Target: UPF0235 protein B7Y04_06115, from Bacteria.

Target sequence: MPEWYRQNGNCITLTLHVQPGAKKTAVAGLHGEALKIRLAAPPVEGRANEALLRFIADTFKVPLRNVELKQGEQSRHKRVEIHGSQFNPDSLLD

Starting antibody Fv (heavy chain H: and light chain L:, each numbered sequentially): VH: QITLKESGPTLVKPTQTLTLTCTFSGNSVSISVVSFSWIRQPPGKALEWLASIDLNDKKYYNPSLKSRLTVTKDTSKNQVVLTMTNMDPVDTATYYCARLTQSNRQYWGQGTLVTVSS VL: DIQMTQSPSSLSTSVGDRVTITCRASQDIDDDLAWYQQKPGKAPKLLIYDATFLQSGVASRFSGSGSGTDFTFTISSLQPEDVATYFCQQRDDSSVTFGQGTKLEIK

Predicted complex (target, then binder):
Amino acid sequence: MPEWYRQNGNCITLTLHVQPGAKKTAVAGLHGEALKIRLAAPPVEGRANEALLRFIADTFKVPLRNVELKQGEQSRHKRVEIHGSQFNPDSLLD
Amino acid sequence: QITLKESGPTLVKPTQTLTLTCTFSGNSVSISVVSFSWIRQPPGKALEWLASIDLNDKKYYNPSLKSRLTVTKDTSKNQVVLTMTNMDPVDTATYYCARLTQSNRQYWGQGTLVTVSS
Amino acid sequence: DIQMTQSPSSLSTSVGDRVTITCRASQDIDDDLAWYQQKPGKAPKLLIYDATFLQSGVASRFSGSGSGTDFTFTISSLQPEDVATYFCQQRDDSSVTFGQGTKLEIK
Repeated sequence: MPEWYRQNGNCITLTLHVQPGAKKTAVAGLHGEALKIRLAAPPVEGRANEALLRFIADTFKVPLRNVELKQGEQSRHKRVEIHGSQFNPDSLLD
Repeated sequence: QITLKESGPTLVKPTQTLTLTCTFSGNSVSISVVSFSWIRQPPGKALEWLASIDLNDKKYYNPSLKSRLTVTKDTSKNQVVLTMTNMDPVDTATYYCARLTQSNRQYWGQGTLVTVSS
Repeated sequence: DIQMTQSPSSLSTSVGDRVTITCRASQDIDDDLAWYQQKPGKAPKLLIYDATFLQSGVASRFSGSGSGTDFTFTISSLQPEDVATYFCQQRDDSSVTFGQGTKLEIK
């Protein structure tokens, strides 16, 4: 079981390492026990968080309102919850 | 698990165009969502990045070689193709195809030696 | 264009010794730095990713440290099978850059 996500019923919880200021938003592998995400957003807290949540919502095929930042509002290490997605998180790495 | 294998000529004459093919095979992963890089290593020397192609077909080239390089994907054949024009003996190297976009899941082909000689 | 300056270019030392290799990036690359081992005729093998994390299946005597521009790779106790060339690699969104390599030999 990968350590960067957990799934309990209809809820997927991600543990993320987020790197803003990238040229392109993409999953970039692992950072220890977290999924590494590069964001094409300035390293301004509100903008980076908004870009992250939109990327997650698009990737997991859910409305933005179903994606919630639970921890790490001002940190590169973040926890995000996703509700109602049938997307398989394993596909992000292979 | 993905696997990469380079194929193409092993001997090329000066001024000719080199075409190398990287064949991708991967469990449940389409080539259209995978990024690739081409890298070469002259005998006994450092690795040199040549080109990359990302999942959106955006292409990136080593600036010192850009005028000589073209990289493309052929999704129907699960292949990435590198073309390098005007080959010279200094271009003799082992050429690698690699997936280097994920920090902990970096895959390299076995490499293919290309010798440029009259 | 990011350049990686690696030192030393070669190193000869004894089994059991501590080995230290450094890489310096020409600009801040955060933690986007990998360390590789390459033996003759083989493709590079990833040892350390994101500057500090040990790749799965790699011996614990290998480690990495640093962030920003200055990075260090360490073998805590050199073993005979560690004879190889070691190099760092950085990657941003669009390019990949390698250090020149360090040829490691045993006295």

All structures and effects on binding below were computational predictions, not measurements.

## Step 1: L:Phe53

The predicted binding verdict for L:p.Phe53Tyr was that it worsened. In CDR-L2, L:Phe53 had rested against target His31 and Gly32. Tyrosine added only a hydroxyl, yet the variant could not be placed reliably on the target, leaving the cause unclear. The starting design remained the baseline.

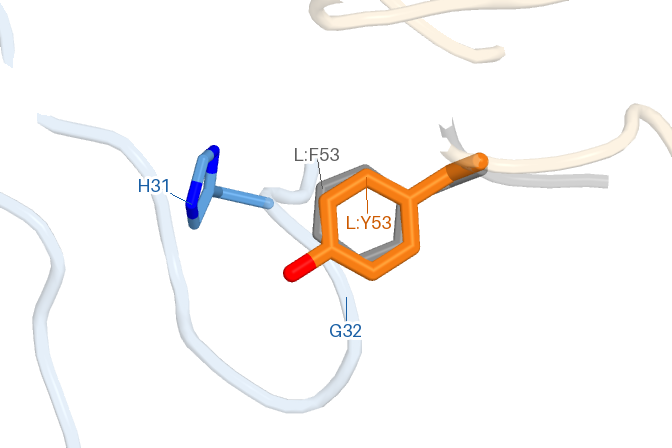
L:p.Phe53Tyr beside target His31 and Gly32, with the old side chain gray, the new one orange and target residues blue. Throughout, dashed lines are the polar contacts of just the one model drawn; only those that persist from model to model count as bonds in the text.

## Step 2: H:Leu55, H:Arg99, L:Phe53

With H:p.Leu55Gln + H:p.Arg99Asn + L:p.Phe53Ser, predicted affinity diminished versus the baseline. The heavy-chain residues had only grazed target Lys24 and Asp94, respectively, while L:Phe53 had covered target His31 and Gly32. Replacing that ring with a small polar group was a plausible cost, but there was no dependable pose to check.

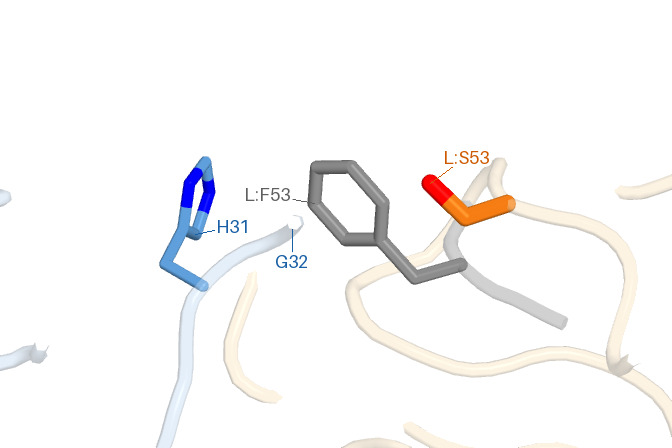
L:p.Phe53Ser with target His31 and Gly32.

## Step 3: H:Ser103

Modelling H:p.Ser103Gly suggested poorer binding to the target. This CDR-H3 serine had hydrogen-bonded backbone to backbone with target Ala28 and also bonded to the backbone of target Leu30. The variant's placement was uncertain. Glycine lacks a side chain and adds flexibility, so it may have loosened the loop's pairing with this strand.

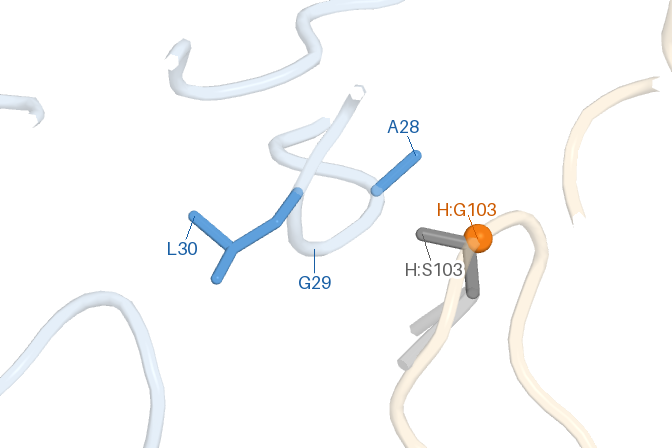
H:p.Ser103Gly along target Ala28, Gly29 and Leu30.

## Step 4: H:Leu55, L:Asp32, L:Asp50

The computed call on binding for H:p.Leu55Phe + L:p.Asp32Asn + L:p.Asp50Asn was unfavorable. Both aspartates had formed salt bridges with target Lys36, and L:Asp32 also with target Arg38, whereas H:Leu55 had been peripheral. No trustworthy complex emerged. Neutralizing both acids may have left this basic patch short of partners, though the substitutions' effects could not be separated.

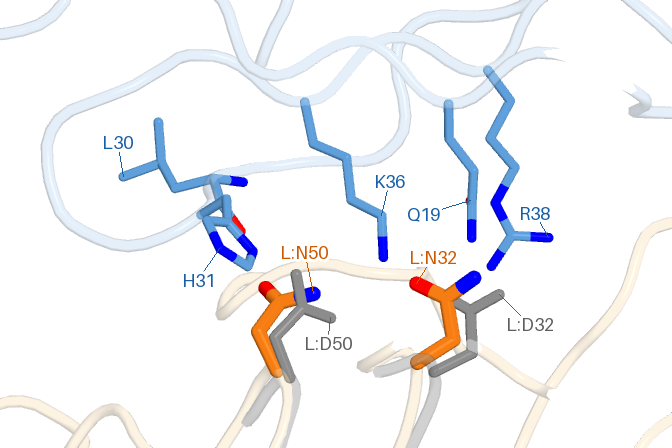
L:p.Asp32Asn + L:p.Asp50Asn laid onto the baseline pose, near target Gln19, His31, Lys36 and Arg38.

## Step 5: H:Arg99, L:Tyr49

The predicted affinity conferred by H:p.Arg99Ile + L:p.Tyr49Val trailed that of the baseline. Framework residue L:Tyr49 had packed against target Leu30, and H:Arg99 had brushed target Asp94. Valine may have been too short to replace the ring, but the binding mode was unresolved and the lost arginine could also have mattered.

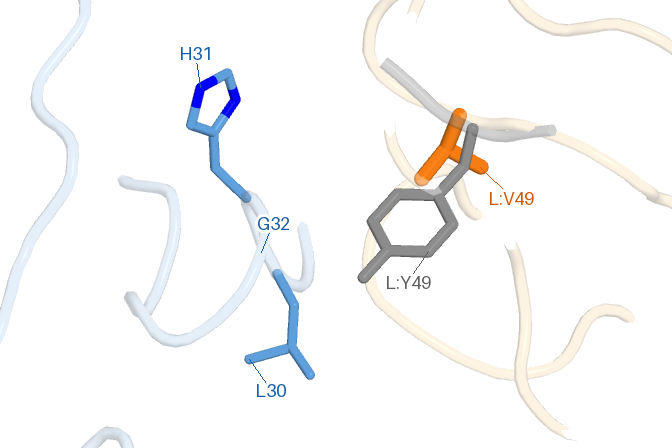
L:p.Tyr49Val overlaid on the baseline pose, with target Leu30, His31 and Gly32.

## Step 6: H:Gln102, L:Tyr49, L:Asp50

For H:p.Gln102Arg + L:p.Tyr49Ala + L:p.Asp50Ile, the modelled verdict was worsened binding. H:Gln102 had lain on target Ala28, Gly29 and Leu93, L:Tyr49 on target Leu30, and L:Asp50 had bonded to target His31 and Lys36. The variant found no convincing position. Adding a positive charge and removing a negative one probably suited this basic surface poorly, as did losing the aromatic ring.

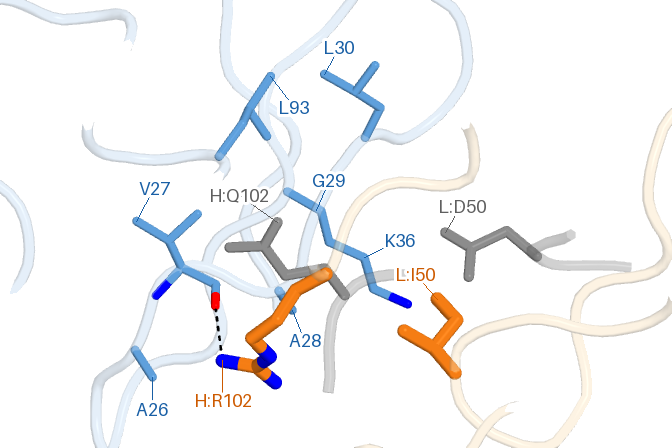
H:p.Gln102Arg + L:p.Asp50Ile with target Ala26 through Leu30, Lys36 and Leu93.

## Step 7: L:Asp32

With L:p.Asp32Asn, predicted affinity improved over the baseline. The CDR-L1 aspartate had hydrogen-bonded to target Gln19 and formed salt bridges with target Lys36 and Arg38. Asparagine gave up the salt bridges but hydrogen-bonded to both Gln19 and Lys36, and neighboring L:Asp31 gained a bond to target Gln19.

With L:Asp30, L:Asp31 and L:Asp50 nearby, a neutral amide may have eased the crowding of negative charge while keeping polar contacts. The result also suggested that the loss in step 4 involved the other substitutions. This variant became the baseline.

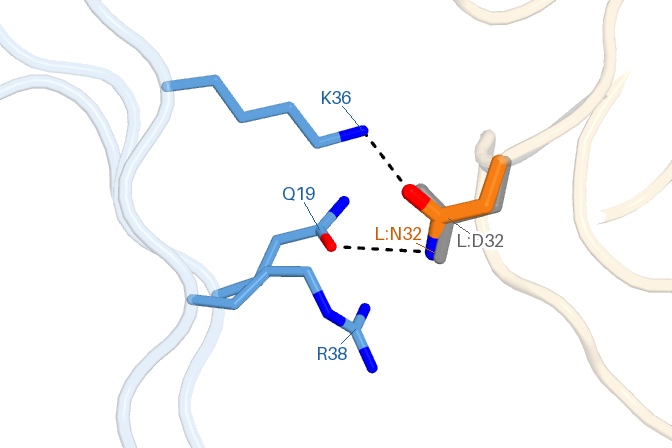
L:p.Asp32Asn among target Gln19, Lys36 and Arg38.

## Step 8: H:Thr101, H:Gln102, H:Asn104

The prediction for H:p.Thr101Leu + H:p.Gln102Tyr + H:p.Asn104Asp suggested poorer binding. H:Leu101 made no lasting contact, and H:Asp104 held target Leu30 as asparagine had. H:Tyr102 packed against target Ala28 and Arg38, giving up glutamine's contacts with target Gly29 and the Leu92 backbone. L:Ser94 also lost its bond to target Lys23. The bulky ring may have fitted the site badly, though it was not tested alone.

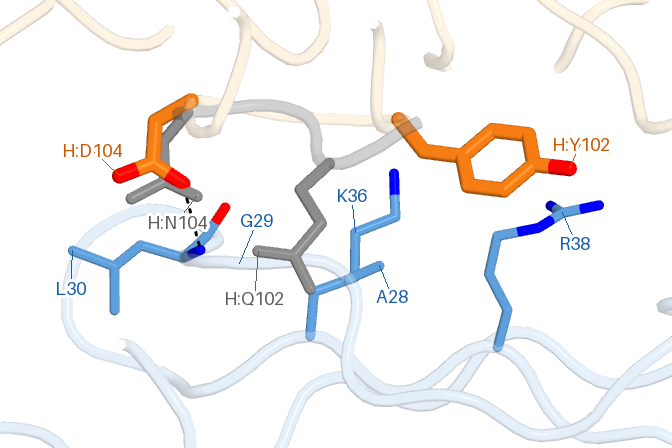
H:p.Gln102Tyr + H:p.Asn104Asp near target Ala28, Gly29, Leu30 and Arg38, with the old binder laid onto the new pose.

## Step 9: L:Asp31

L:p.Asp31Tyr was evaluated for its effect on binding, and the computed call was strongly unfavorable. L:Asp31 had hydrogen-bonded to target His17, Gln19 and His31 and formed a salt bridge with target Lys36. A large neutral ring probably could not sustain this compact polar network, and no reliable pose was obtained.

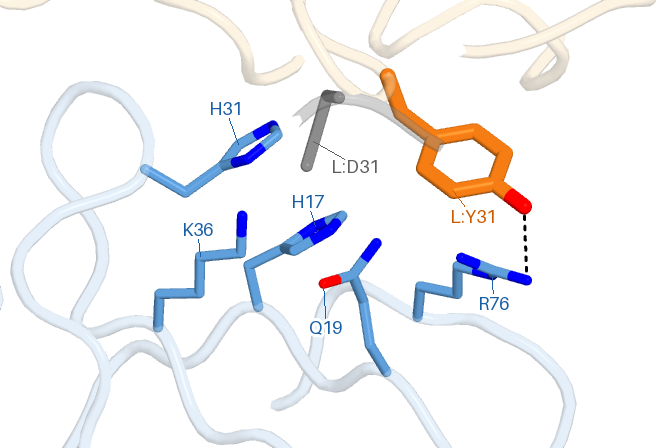
L:p.Asp31Tyr with target His17, Gln19, His31, Lys36 and Arg76.

## Step 10: H:Thr101

The affinity expected from H:p.Thr101Met trailed that of the baseline. Threonine had only skimmed target Ala28, whereas methionine packed across target Val27, Ala28, Gly29 and Leu93. However, H:Gln102 lost its contacts with target Ala28 and the Leu92 backbone, and L:Asp31 its bond to target His17. Methionine seemed to compete with its neighbor for the same surface, so its added packing came at a price.

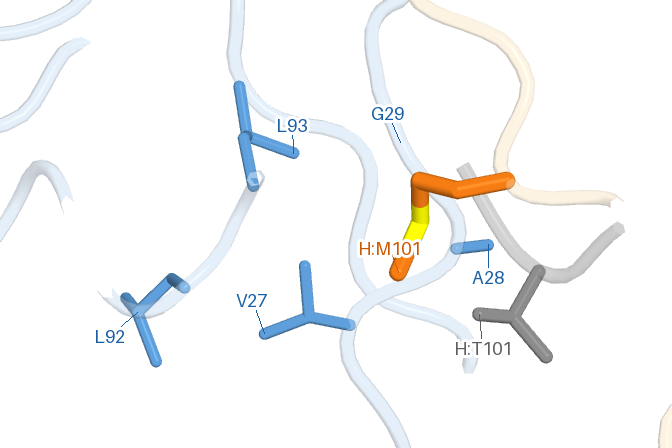
H:p.Thr101Met near target Val27 through Gly29, Leu92 and Leu93, with the old binder laid onto the new pose.

## Step 11: L:Asp31, L:Ser94

The predicted verdict on L:p.Asp31Thr + L:p.Ser94Glu was that binding worsened sharply. L:Ser94 had hydrogen-bonded to target Lys23, and L:Asp31 had tied together target His17, Gln19, His31 and Lys36. The new arrangement was uncertain. Together with step 9, the result pointed to a need for the L:Asp31 carboxylate, although the glutamate may have contributed.

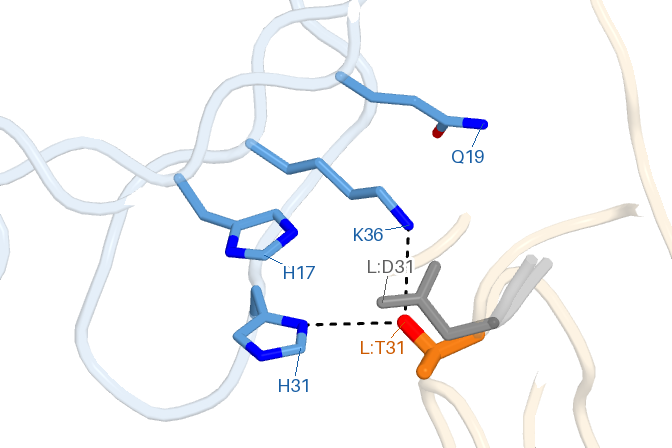
L:p.Asp31Thr with target His17, Gln19, His31 and Lys36.

## Step 12: H:Thr101, H:Gln102

With H:p.Thr101Gln + H:p.Gln102Leu, predicted affinity improved greatly over the baseline. H:Gln101, like threonine, scarcely reached target Ala28. H:Leu102 lost glutamine's hydrogen bond to the target Leu92 backbone, but kept the packing on target Ala28 and Gly29 and extended it to Leu93. L:Asp50 also gained packing against target His31.

Leucine plausibly suited this nonpolar patch between strand and helix better than an amide or the tyrosine of step 8, though neither substitution was isolated. Both were carried forward.

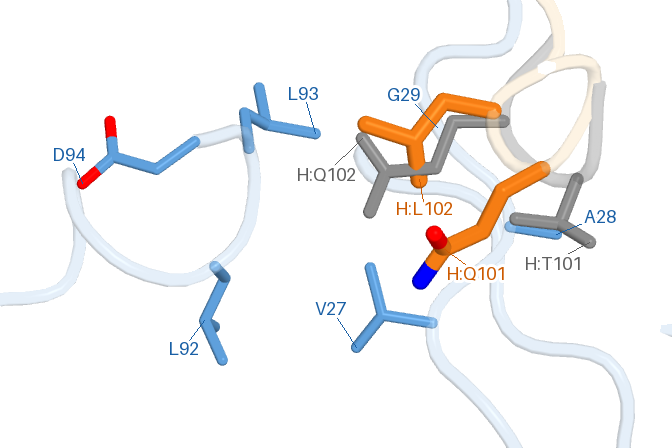
H:p.Thr101Gln + H:p.Gln102Leu with target Val27 through Gly29 and Leu92 through Asp94.

## Step 13: H:Asn104, L:Asp30, L:Phe53

Modelling H:p.Asn104Tyr + L:p.Asp30Gly + L:p.Phe53Leu suggested much poorer binding. H:Asn104 had packed against target Leu30 and bonded to its backbone, L:Asp30 had paired with target Arg76, and L:Phe53 had covered target His31 and Gly32. Losing a small amide, a charge and a flat ring together left no credible pose, and no single cause could be assigned.

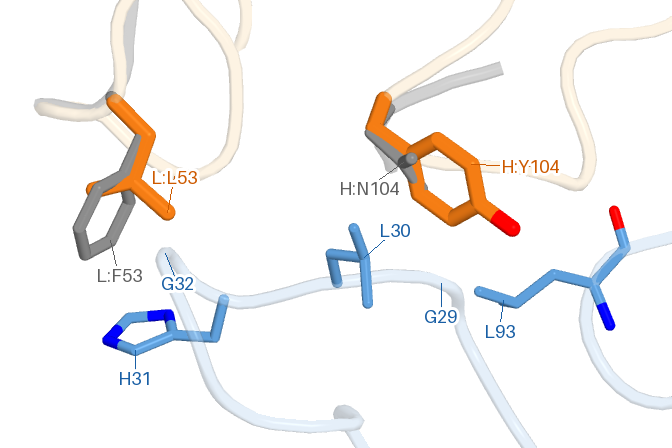
H:p.Asn104Tyr + L:p.Phe53Leu laid onto the baseline pose, with target Gly29 through Gly32 and Leu93.

## Step 14: H:Ser103, L:Asp30, L:Asp93

The computed binding call for H:p.Ser103Ile + L:p.Asp30Gln + L:p.Asp93Glu was strongly unfavorable. H:Ile103 kept the main-chain pairing with target Ala28 but, lacking a hydroxyl, lost the side-chain bonds to the target Ala28 and Leu30 backbone. L:Gln30 touched target Gln19 and reduced the salt bridge with target Arg76 to a hydrogen bond. In CDR-L3, L:Glu93 stayed on target Ala22 and Lys23 but no longer paired with target Arg38, suggesting that length mattered as well as charge.

Elsewhere, L:Arg91 came near the like-charged target Arg38, and contacts were lost from H:Val29, L:Asp31 and L:Tyr49 to target Asp94, His31 and Leu30, respectively. The damage was probably cumulative.

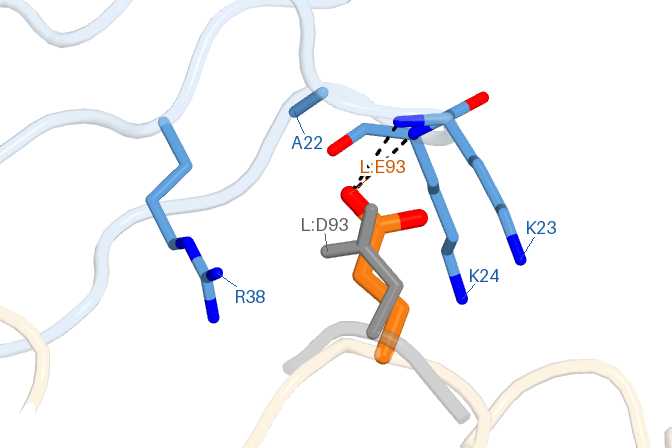
L:p.Asp93Glu with target Ala22, Lys23, Lys24 and Arg38.

## Step 15: H:Asn104, L:Arg91

The predicted affinity conferred by H:p.Asn104Leu + L:p.Arg91Trp fell far behind the baseline. H:Asn104 had bonded to the target Leu30 backbone, which a leucine side chain cannot do. L:Arg91 had only grazed target Ala28, and tryptophan may have crowded that space. Without a well-defined complex, both explanations stayed tentative.

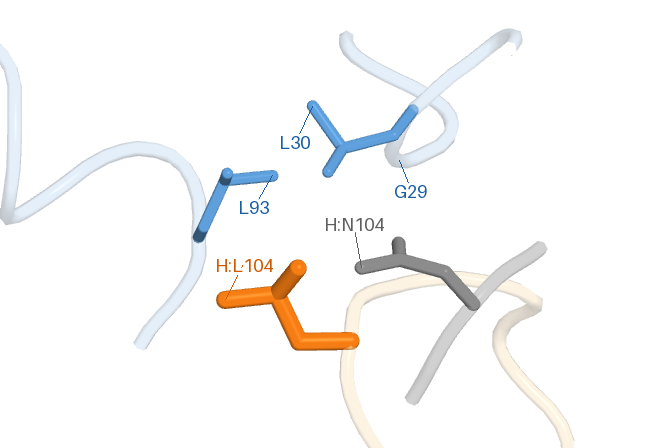
H:p.Asn104Leu overlaid on the baseline pose, with target Gly29, Leu30 and Leu93.

## Step 16: L:Asp31, L:Tyr49

For L:p.Asp31Tyr + L:p.Tyr49Arg, the modelled verdict was much worse binding. The variant, which could not be placed with confidence, removed both the acid paired with target Lys36 and the ring against target Leu30. L:p.Asp31Tyr alone had been very costly in step 9, so the arginine's share was unknown.

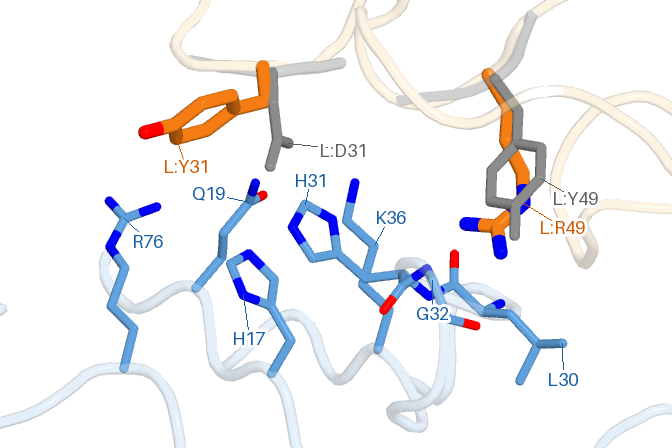
L:p.Asp31Tyr + L:p.Tyr49Arg laid onto the baseline pose, near target His17, Gln19, Leu30, His31 and Lys36.

## Step 17: H:Val29, H:Lys58, H:Ser103

With H:p.Val29Leu + H:p.Lys58Asp + H:p.Ser103Thr, computed affinity improved over the baseline. In CDR-H1, H:Leu29 packed against target Asp94 as valine had, and H:Thr103 preserved serine's hydroxyl and its bonds to the target strand. In CDR-H2, H:Lys58 had made no stable contact, whereas H:Asp58 joined H:Asp54 in a salt bridge with target Lys24. L:Ser94 lost its bond to target Lys23.

The charge reversal offered the most visible explanation, but it was not tested separately. All three substitutions entered the baseline.

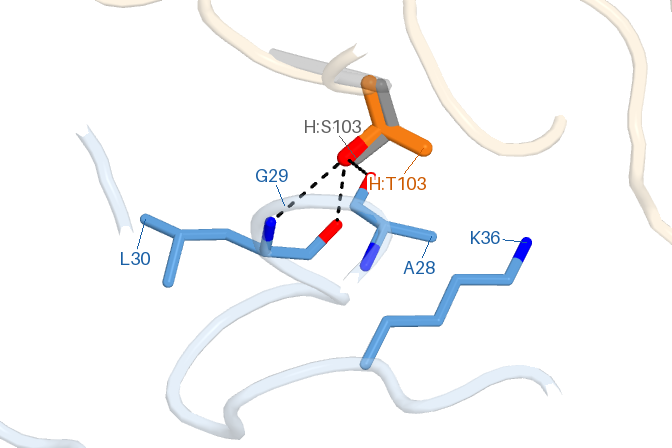
H:p.Ser103Thr with target Ala28, Gly29, Leu30 and Lys36.

## Step 18: L:Phe53, L:Arg91

The prediction for L:p.Phe53Tyr + L:p.Arg91Tyr suggested poorer binding. L:Tyr53 retained the packing on target His31 and Gly32. L:Tyr91 lightly touched target Lys36 and Arg38, where arginine had had no consistent partner. L:Asn32 gained a hydrogen bond to target Arg38, but L:Asp93 lost its salt bridge to that residue, its packing on target Ala22 and its bond to the target Lys23 backbone. L:Tyr91 may have displaced CDR-L3, although L:p.Phe53Tyr had also been unfavorable alone. The baseline was kept.

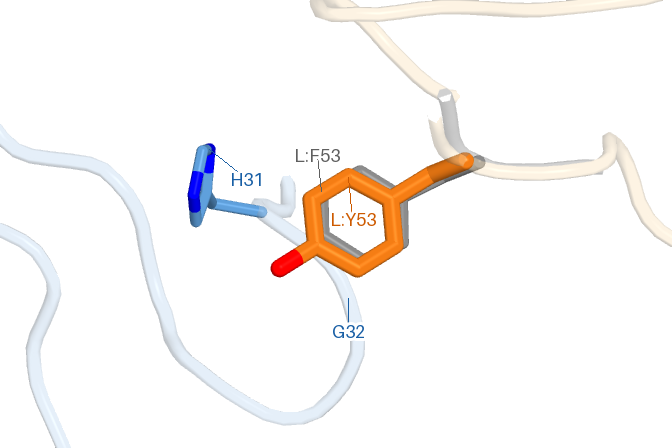
L:p.Phe53Tyr next to target His31 and Gly32.

## The best design

The step 17 variant ranked highest, with predicted binding far better than the start. It carried H:p.Val29Leu + H:p.Lys58Asp + H:p.Thr101Gln + H:p.Gln102Leu + H:p.Ser103Thr + L:p.Asp32Asn and had a confidently modelled interface.

Final sequence: VH: QITLKESGPTLVKPTQTLTLTCTFSGNSLSISVVSFSWIRQPPGKALEWLASIDLNDDKYYNPSLKSRLTVTKDTSKNQVVLTMTNMDPVDTATYYCARLQLTNRQYWGQGTLVTVSS VL: DIQMTQSPSSLSTSVGDRVTITCRASQDIDDNLAWYQQKPGKAPKLLIYDATFLQSGVASRFSGSGSGTDFTFTISSLQPEDVATYFCQQRDDSSVTFGQGTKLEIK

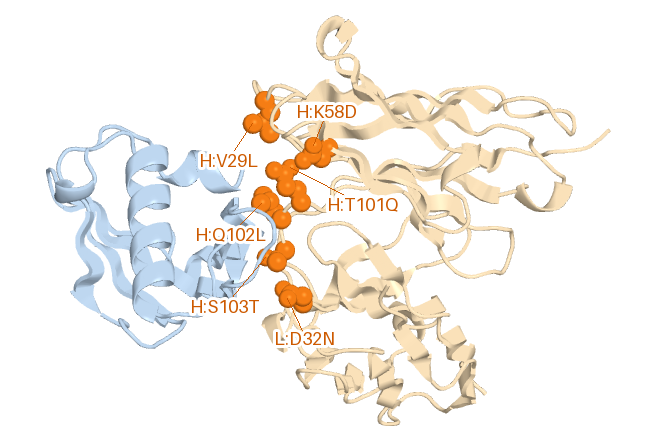
The whole final complex, with the target pale blue, the binder pale orange and side chains that differ from the start as orange spheres.

## What the target wanted

Along the target's Ala28 to Leu30 strand, the predictions favored nonpolar packing combined with backbone hydrogen bonds: leucine at H:102 (alongside glutamine at H:101), a small hydroxyl side chain at H:103 and asparagine at H:104. The rings of L:Tyr49 and L:Phe53 covered target Leu30 to Gly32.

Around the target's basic residues, the predictions favored well-placed aspartates: L:31 and L:50 for Lys36, L:93 for Arg38, L:30 for Arg76, and H:54 and H:58 for Lys24. At L:32, however, a neutral amide did better than another acid.

The clearest change to avoid was replacing L:Asp31 with tyrosine. Glycine at H:103, methionine at H:101 and tyrosine at L:53 also each lowered predicted binding. Large or hydrophobic residues at H:104, aromatics at L:91, arginine or tyrosine at H:102, glutamate at L:93 and loss of the L:Tyr49 ring were tried only in combinations, so the case against them was less certain.